User: I'm looking at a nanobody that covers a face of beta strands, and the nearby tail, on small ribosomal subunit protein bS6 from an unclassified Candidatus Omnitrophota bacterium.

Target: MKTENYEAMFIIKPDLEAGEKKKAIDLISDAITKDGGSIKDSAEWGKHRLAYKIKRFNDGLYILTHFNMPKDKVDKIKKIYNLNENILKTLIIIDENVTPSPQKTI

Starting nanobody: QVQLVESGGSLVQPGGSLRLSCAASGRTFGIYVMGWFRQAPGKEREFVAAILPRFGLTNYADSAKGRFTLSRDNTKNTVYLQMNSLKPDDTAVYYCAARSSPSRIFTEADFDYWGQGTQVTVSS

Predicted starting complex, target first:
């Protein structure tokens, strides 16, 4: 019912071919939009070393995404991301950088 | 409405080390990216390094890779640039910069807030 703004870092396998990379990125956005969210922006931040090995990878491709979504749907998309073989890690936090527009009474 | 204050600029010998710091104040929770640029005399301001303070993820210009390390304090409002193996070509005014928009593009035009700069001089 209530929506919230989120900042998320998605880490995907660093060695995906372009088609598989596109599919992973599309799944990230589709899971959000399917449950009433909207993507503000999404960009590859680049390949970086992981703090620890995940699924035998030492590196990951980092994708920074900002989105709005119903609060009660966030756990659902986290479960979807956890099941995807190509998504190594998902970190979602409330995006405090978004300033609500003032609403003026007419 | 972010204020950035740099410190740590100094005169150092070639091969030496220096640590710059940049403290952000004001509406700091609105910052996605903090970073460093530098401007040598007669040259355009060039990117050095940037960090996502909330995630701790860093990017470096090729000239900085392997010699410079960008880090943050626990509050994520202060960032540090550790500069090692300094060369005369590193002589410049170093500017702290911050951005309230979430982009990995690191050109001067893409940063919203700037410090006054701190002078680094590397000379024998």
């Amino acid at each position: 019912m209530k929506t919230e703004n989120y900042e998320a870092m998605f880490i995907i396998k660093p060695d995906l071919e372009a088609g598989e990379k596109k599919k992973a990125i599309d799944l990230i956005s589709d899971a959000i939009t399917k449950d009433g969210g909207s993507i503000k922006d999404s960009a590859e931040w680049g390949k970086h070393r992981l703090a620890y090995k995940i699924k035998r990878f030492n590196d990951g491709l980092y994708i920074l995404t900002h989105f709005n979504m119903p609060k009660d749907k966030v756990d659902k998309i986290k479960k979807i991301y956890n099941l995807n073989e190509n998504i190594l890690k998902t970190l979602i936090i409330i995006d405090e950088n978004v300033t609500p527009s003032p609403q003026k009474t007419i | 409405q972010v204020q950035l204050v740099e410190s740590g600029g100094s005169l150092v010998q070639p091969g030496g080390s220096l640590r710059l710091s940049c403290a952000a104040s004001g509406r700091t929770f609105g910052i996605y990216v903090m970073g460093w640029f530098r401007q040598a005399p007669g040259k355009e301001r060039e990117f050095v390094a940037a960090i996502l303070p909330r995630f701790g993820l860093t990017n470096y210009a090729d000239s900085a890779k392997g010699r410079f390390t960008l880090s943050r304090d626990n509050t994520k409002n202060t960032v540090y640039l550790q500069m090692n193996s300094l060369k005369p070509d590193d002589t410049a005014v170093y500017y702290c910069a911050a951005r309230s928009s979430p982009s990995r593009i690191f050109t001067e035009a893409d940063f919203d807030y700037w410090g006054q700069g701190t002078q680094v001089t590397v000379s024998s």

What is that surface like?

Reply: It has a largely hydrophobic stretch, with Met9, Trp45, Tyr62, Leu64 and Ile93, alongside the acidic Glu7 and Asp95. All structures and binding outcomes here come from computation, and none is an experimental measurement. Numbering runs sequentially along each chain, without an antibody scheme. Each mutant is compared with the incumbent, the best nanobody so far.

User: Binder Phe55, in CDR2, rests against target Glu7, Met9, Leu64, Leu91 and Ile93. Would swapping the starting design for the F55Y mutant improve predicted binding?

Reply: Yes, a predicted improvement, and it becomes the incumbent. Tyr55 still packs against target Glu7, Met9 and Leu64, and now hydrogen-bonds to Glu7. Tyrosine probably suits this border, offering a ring to the hydrophobic side and a hydroxyl to the acid.

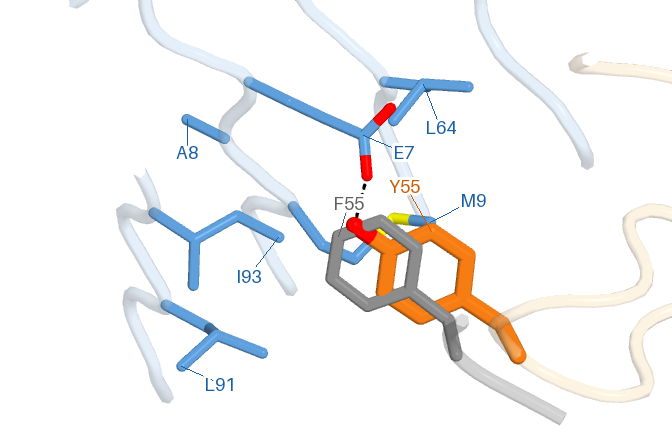
F55Y, with the old side chain in gray, the new one in orange, and target residues including Glu7, Met9 and Leu64 in blue. These views use one predicted model apiece and draw its polar contacts as dashes; the discussion ignores those that don't recur across predictions.

User: Its neighbor Arg54 forms a salt bridge with target Glu7 and leans on Ile93. Tell me what R54H does to predicted affinity.

Reply: It lowers it sharply. The mutant has no reliable modelled position on the target, so its contacts are unknown. Histidine is shorter and mostly uncharged, and presumably cannot replace the salt bridge.

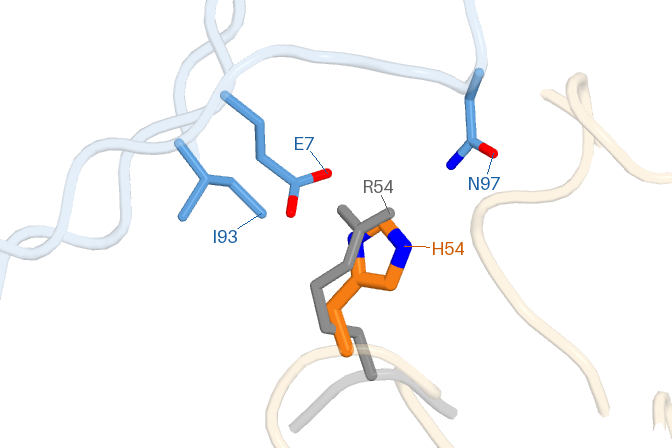
R54H with target Glu7, Ile93 and Asn97.

User: Binder Phe29, in CDR1, grazes target Glu96, Asn97 and Val98, while Phe106, in CDR3, lies against target Trp45. Is F29W with F106W better, worse or the same?

Reply: Worse, by prediction. The new rings pack on target Glu96 and Trp45 respectively, but binder Val33, Leu52 and Leu57 each lose a contact. The extra bulk may disturb the fit, though either substitution could be responsible.

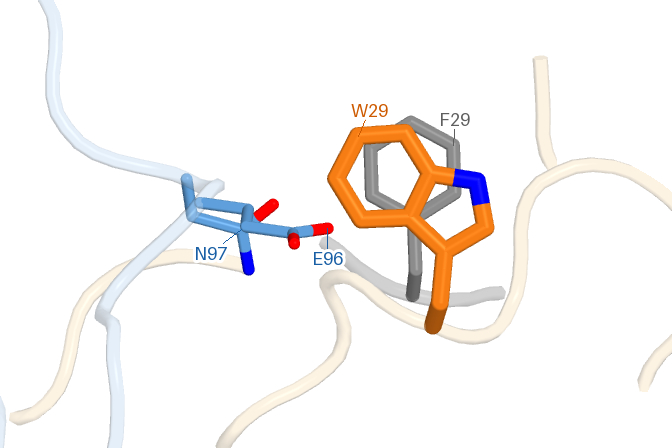
F29W with target Glu96 and Asn97, the old binder overlaid on the new pose.

User: In CDR1, Tyr32 touches target His66 and Asn97 and hydrogen-bonds to Asp95. In CDR3, Arg104 only brushes target Ala43, Glu44 and Trp45. Do Y32K and R104P together make a weaker binder?

Reply: No, a stronger one in the model, and both are carried forward. Lys32 forms salt bridges with target Glu7 and Asp95, and Pro104 settles against target Ala43 and Trp45. Binder Pro102 gains a backbone hydrogen bond to Trp45, while binder Leu57 and Asn59 lose theirs. Charge pairing and a stiffer loop are both plausible explanations, and this mutant cannot separate them.

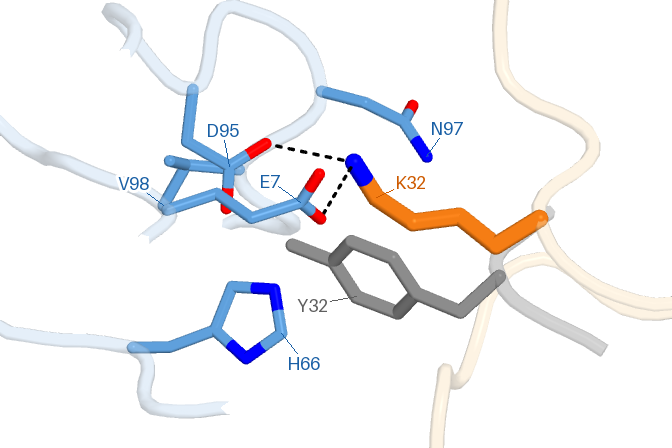
Y32K with target Glu7, His66, Asp95 and Asn97.

User: Binder Gly30 skims target Asn97, Arg54 pairs with target Glu7, and Pro104 sits on target Ala43 and Trp45. Would adopting G30V, R54L and P104F improve on the incumbent?

Reply: No, a large predicted setback, with no trustworthy pose. Losing the arginine's charge is a likely contributor, given R54H, but the other two substitutions add bulk and could also hurt.

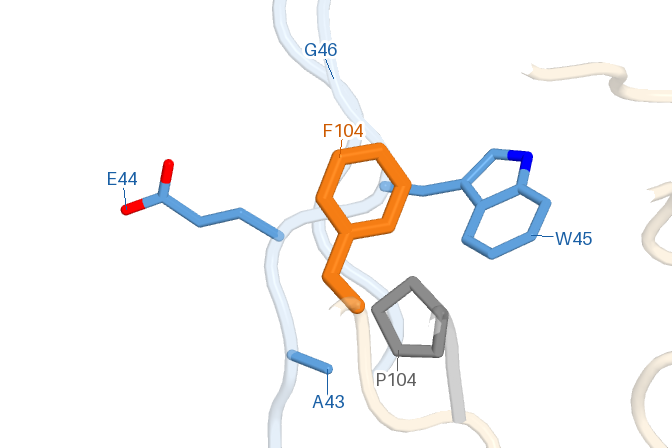
P104F with target Ala43, Glu44, Trp45 and Gly46.

User: Leu57, in CDR2, nestles against target Met9, His48 and Tyr62, whereas Ser100, in CDR3, has no lasting contact. What do L57A and S100H do to affinity?

Reply: They lower the predicted affinity. Ala57 touches target Trp45 and His48 but misses Met9 and Tyr62, and His100 finds no partner. Although binder Thr58 gains a backbone hydrogen bond to His48, I suspect the lost hydrophobic packing matters more.

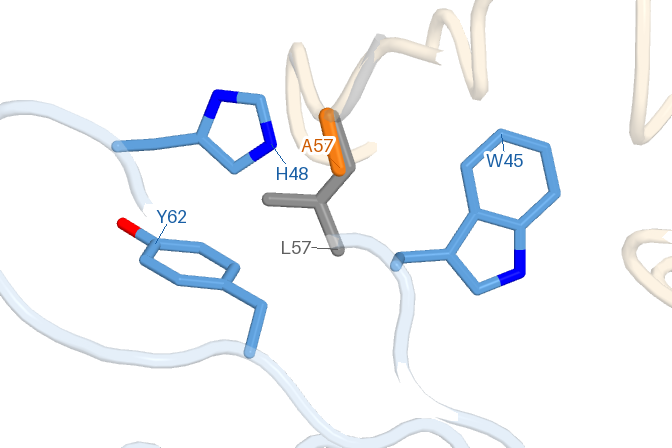
L57A with target Trp45, His48 and Tyr62, the old binder overlaid on the new pose.

User: Binder Gly30 lightly touches target Asn97, and Thr58, in CDR2, lightly touches target His48. Is G30R with T58Y better, worse or the same?

Reply: It is predicted to be worse. Arg30 only brushes target Asn97 and Thr99, and Tyr58 still just grazes His48. Both add size without a firm interaction, but the contacts do not explain the decline.

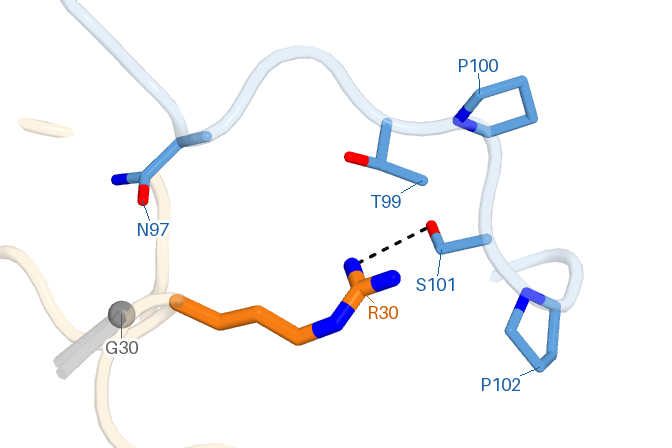
G30R with target Asn97, Thr99 and Pro100.

User: In CDR3, Pro102 packs on target Leu64 and His66 and makes its backbone hydrogen bond to Trp45, which binder Ser103 grazes. Do P102N and S103D weaken binding?

Reply: Yes, computed binding is weaker. Asn102 keeps the Trp45 bond and the Leu64 contact and adds a hydrogen bond to target Glu7, but leaves His66. Asp103 remains peripheral. Possibly the loop misses proline's rigidity, or the added negative charge is unwelcome near the target's acids.

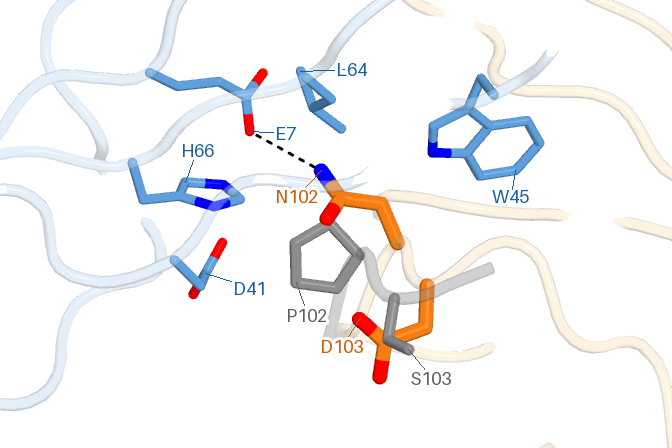
P102N and S103D with target Glu7, Asp41, Trp45, Leu64 and His66.

User: Binder Gly30 lies just by target Asn97, Tyr55 engages target Glu7, Met9 and Leu64, and Pro104 covers target Ala43 and Trp45. Would switching to G30H, Y55N and P104A be an improvement?

Reply: No, the prediction is a severe setback, and the model cannot place this mutant with confidence. Removing two rings that pack against the target is a plausible cause, though none of the three substitutions can be blamed alone.

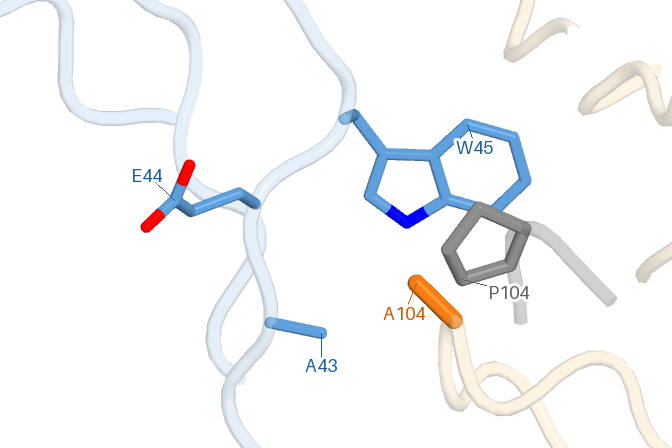
P104A with target Ala43, Glu44 and Trp45.

User: Back to binder Leu57, against target Met9, His48 and Tyr62. Tell me what L57G alone does to affinity.

Reply: Predicted affinity falls steeply. Gly57 makes only glancing contact with target His48, Arg49 and Tyr62, and binder Lys32 loses its salt bridge to Asp95. Together with the alanine mutant, this suggests the position needs enough hydrophobic side chain to reach the target. Glycine may also loosen the loop.

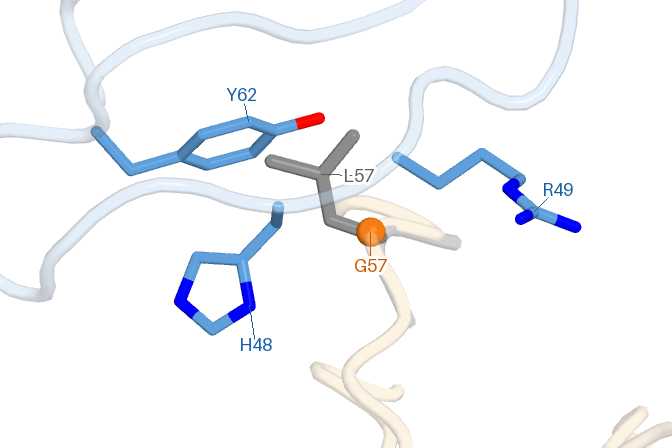
L57G with target His48, Arg49 and Tyr62, the old binder overlaid on the new pose.

User: Binder Thr58 has only its faint contact with target His48. Is T58A better, worse or the same?

Reply: Better in the predictions, so it is the new incumbent. Ala58 hardly touches His48 either, but binder Asn59 now hydrogen-bonds to His48 and to the backbone of target Trp45. The smaller residue seems to help indirectly, by letting its neighbor settle.

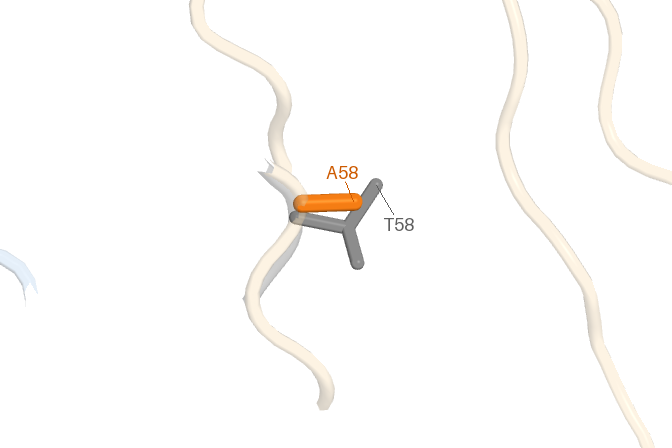
T58A, with no target residue near enough to be drawn.

User: Neither Pro53 in CDR2 nor Ile105 in CDR3 keeps any contact with the target. Do P53L and I105K make a weaker binder?

Reply: No, a stronger one as modelled, and both are kept. Neither new side chain holds on to the target. Binder Pro102 gains packing on target Leu64, while binder Phe29 loses a backbone hydrogen bond to Asn97. Those shifts offer no clear explanation.

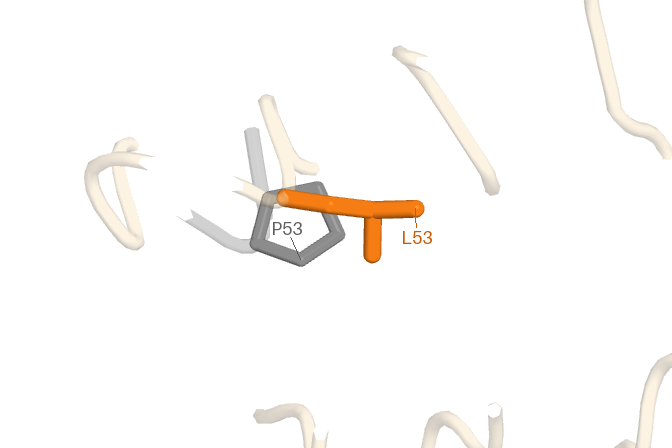
P53L, with no target residue within drawing range.

User: Binder Phe29 now just brushes target Val98. Would trading the incumbent for F29Y improve binding?

Reply: No, it is predicted to be a lateral change, so the incumbent stays. Tyr29 has no persistent contact, suggesting that the added hydroxyl finds nothing to bond with.

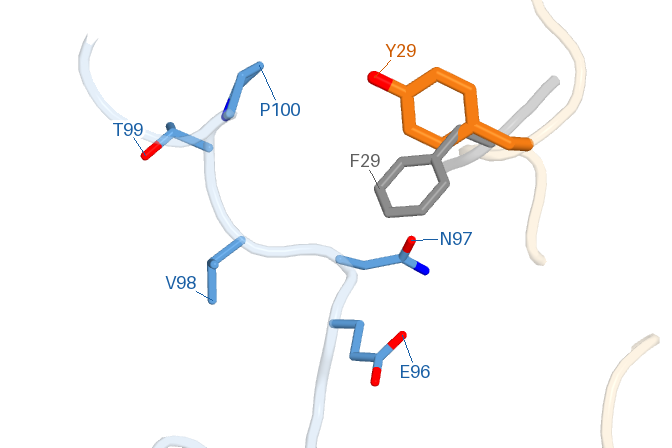
F29Y with target Glu96, Asn97, Val98 and Thr99.

User: Binder Ser100 and Ala109, both in CDR3, have no regular partner on the target. What do S100D and A109S do to affinity?

Reply: They leave predicted affinity about unchanged and are not adopted. Both positions remain out of steady contact, which probably explains the tolerance.

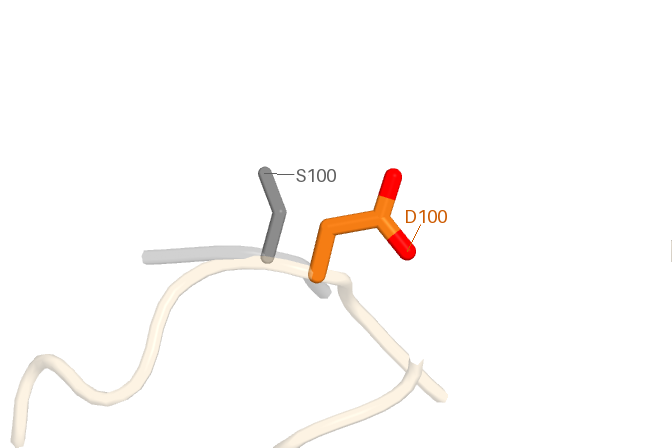
S100D, with no target residue close enough to show.

User: Binder Phe29 skims target Val98. In CDR3, Arg99 skims target Trp45 and Thr107 makes no stable contact. Is the mutant with F29S, R99K and T107G better, worse or the same?

Reply: The model rates it better, and all three are carried forward. Ser29 grazes target Thr99, while Lys99 and Gly107 have no steady partners. Binder Leu57 regains target Met9, and binder Leu52 leaves Leu64. The contacts do not account for the gain, since that Met9 contact also appears in both lateral changes.

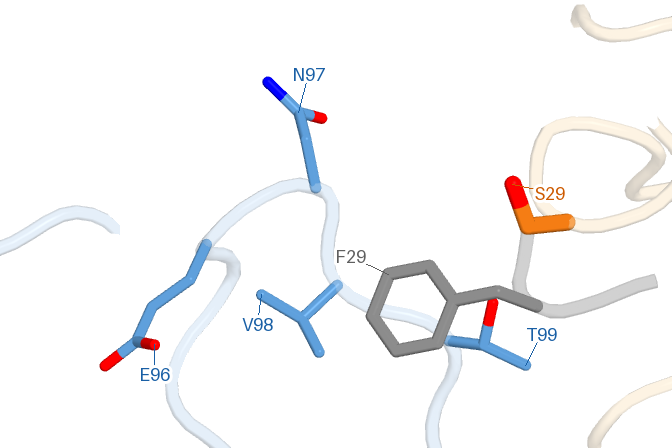
F29S with target Glu96, Asn97, Val98 and Thr99.

User: Binder Ser29 is barely in reach of target Thr99. Tyr55 hydrogen-bonds to target Glu7 and packs on Met9, Leu64, Lys104 and Ile106. Do the reversions S29F and Y55F weaken binding?

Reply: Yes, it is expected to be weaker. Phe29 packs on target Asn97, and Phe55 on Met9, Leu64 and Leu91, but the hydrogen bond and position 55's contacts with the tail are gone. Binder Lys32 regains salt bridges to target Glu7 and Asp95 without rescuing the mutant. This agrees with the earlier preference for tyrosine, although S29F may contribute.

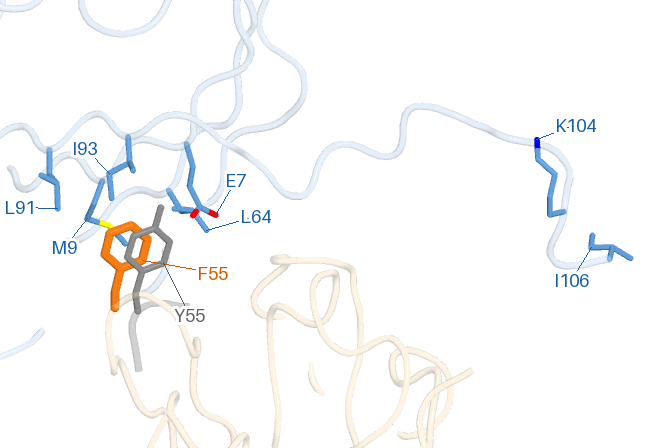
Y55F with target Glu7, Met9, Leu64, Leu91, Lys104 and Ile106.

User: Binder Ala58 sits at the fringe of target His48. Would replacing the incumbent with A58H improve binding?

Reply: No, a predicted setback. His58 makes a backbone hydrogen bond to target His48, but binder Asn59 loses both of its hydrogen bonds and Leu57 slips off target Met9. The larger residue appears to cost its neighbors more than it adds.

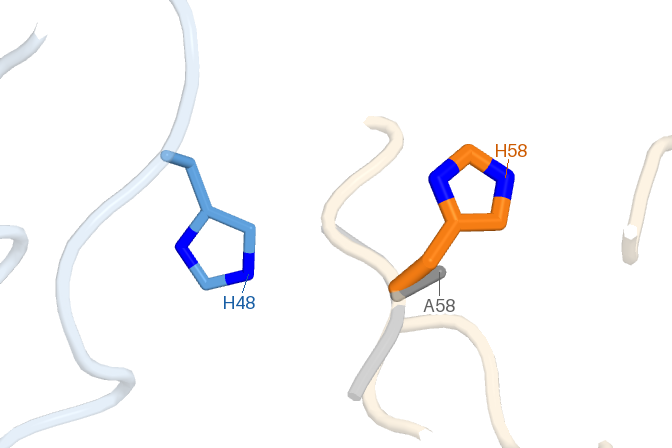
A58H with target His48.

User: Binder Phe106 lies against target Trp45. Tell me what F106L does to affinity.

Reply: Computed affinity stays about the same, and the incumbent remains. Leu106 only grazes Trp45, while binder Pro104 picks up target Glu44. An aromatic ring seems dispensable here, perhaps because several other residues also cover Trp45.

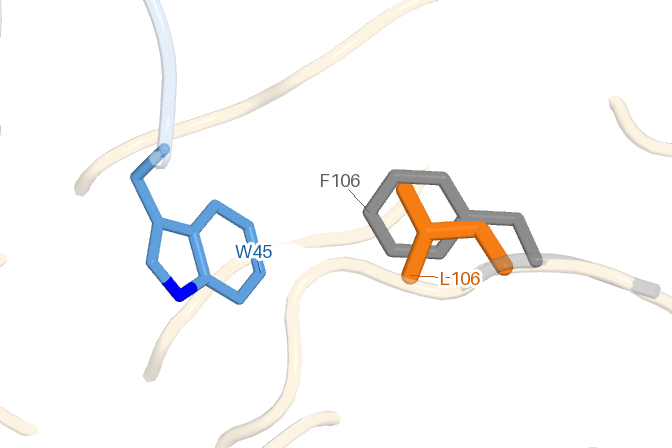
F106L with target Trp45.

User: Binder Ala58 still has just that light touch on target His48. Is A58T better, worse or the same?

Reply: Worse, according to the model. Thr58 grazes His48 much as alanine does, but binder Asn59 again loses its bonds to His48 and the Trp45 backbone. This mirrors T58A and supports the inference that a small residue helps Asn59 into place.

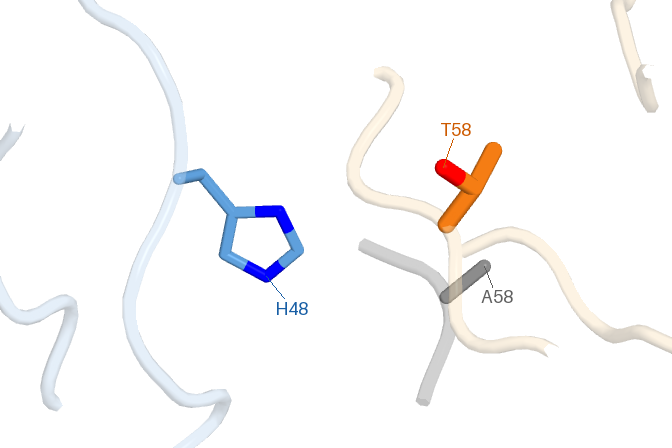
A58T with target His48.

User: Which design is best overall?

Reply: The incumbent carrying F29S, Y32K, P53L, F55Y, T58A, R99K, R104P, I105K and T107G. It is predicted to bind far better than the starting nanobody, with a confidently modelled interface.

Its sequence: QVQLVESGGSLVQPGGSLRLSCAASGRTSGIKVMGWFRQAPGKEREFVAAILLRYGLANYADSAKGRFTLSRDNTKNTVYLQMNSLKPDDTAVYYCAAKSSPSPKFGEADFDYWGQGTQVTVSS

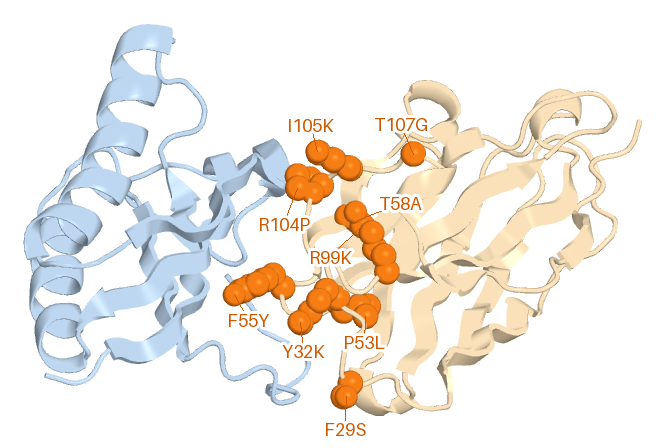
The whole final complex, with the target in pale blue, the binder in pale orange, and side chains that differ from the start as orange spheres.

User: So what does this target want from a binder?

Reply: The predictions favor a CDR2 that matches both the charge and the hydrophobic surface. They prefer arginine at binder position 54 to pair with target Glu7, and tyrosine at 55 to hydrogen-bond to that acid while covering Met9 and Leu64. Both also reach target Lys104 in the tail. Position 57 does best with leucine's hydrophobic reach toward Met9, His48 and Tyr62, and 58 with a small alanine, which appears to help Asn59 bond to His48 and the Trp45 backbone.

Target Trp45 is the other hub, surrounded by binder residues including Val33, Leu52, Pro102, Pro104 and Phe106. The two prolines look worth keeping, although neither is changed alone, while position 106 tolerates leucine. Binder Lys32 is less certain, because its salt bridges do not persist in the best design.

The predictions argue against removing the charge at 54, shrinking 57 or enlarging 58. Every mutant replacing Gly30 also does worse, though always with other substitutions. A new hydrogen bond is no guarantee of better predicted binding, so judge each substitution by what its neighbors keep as well.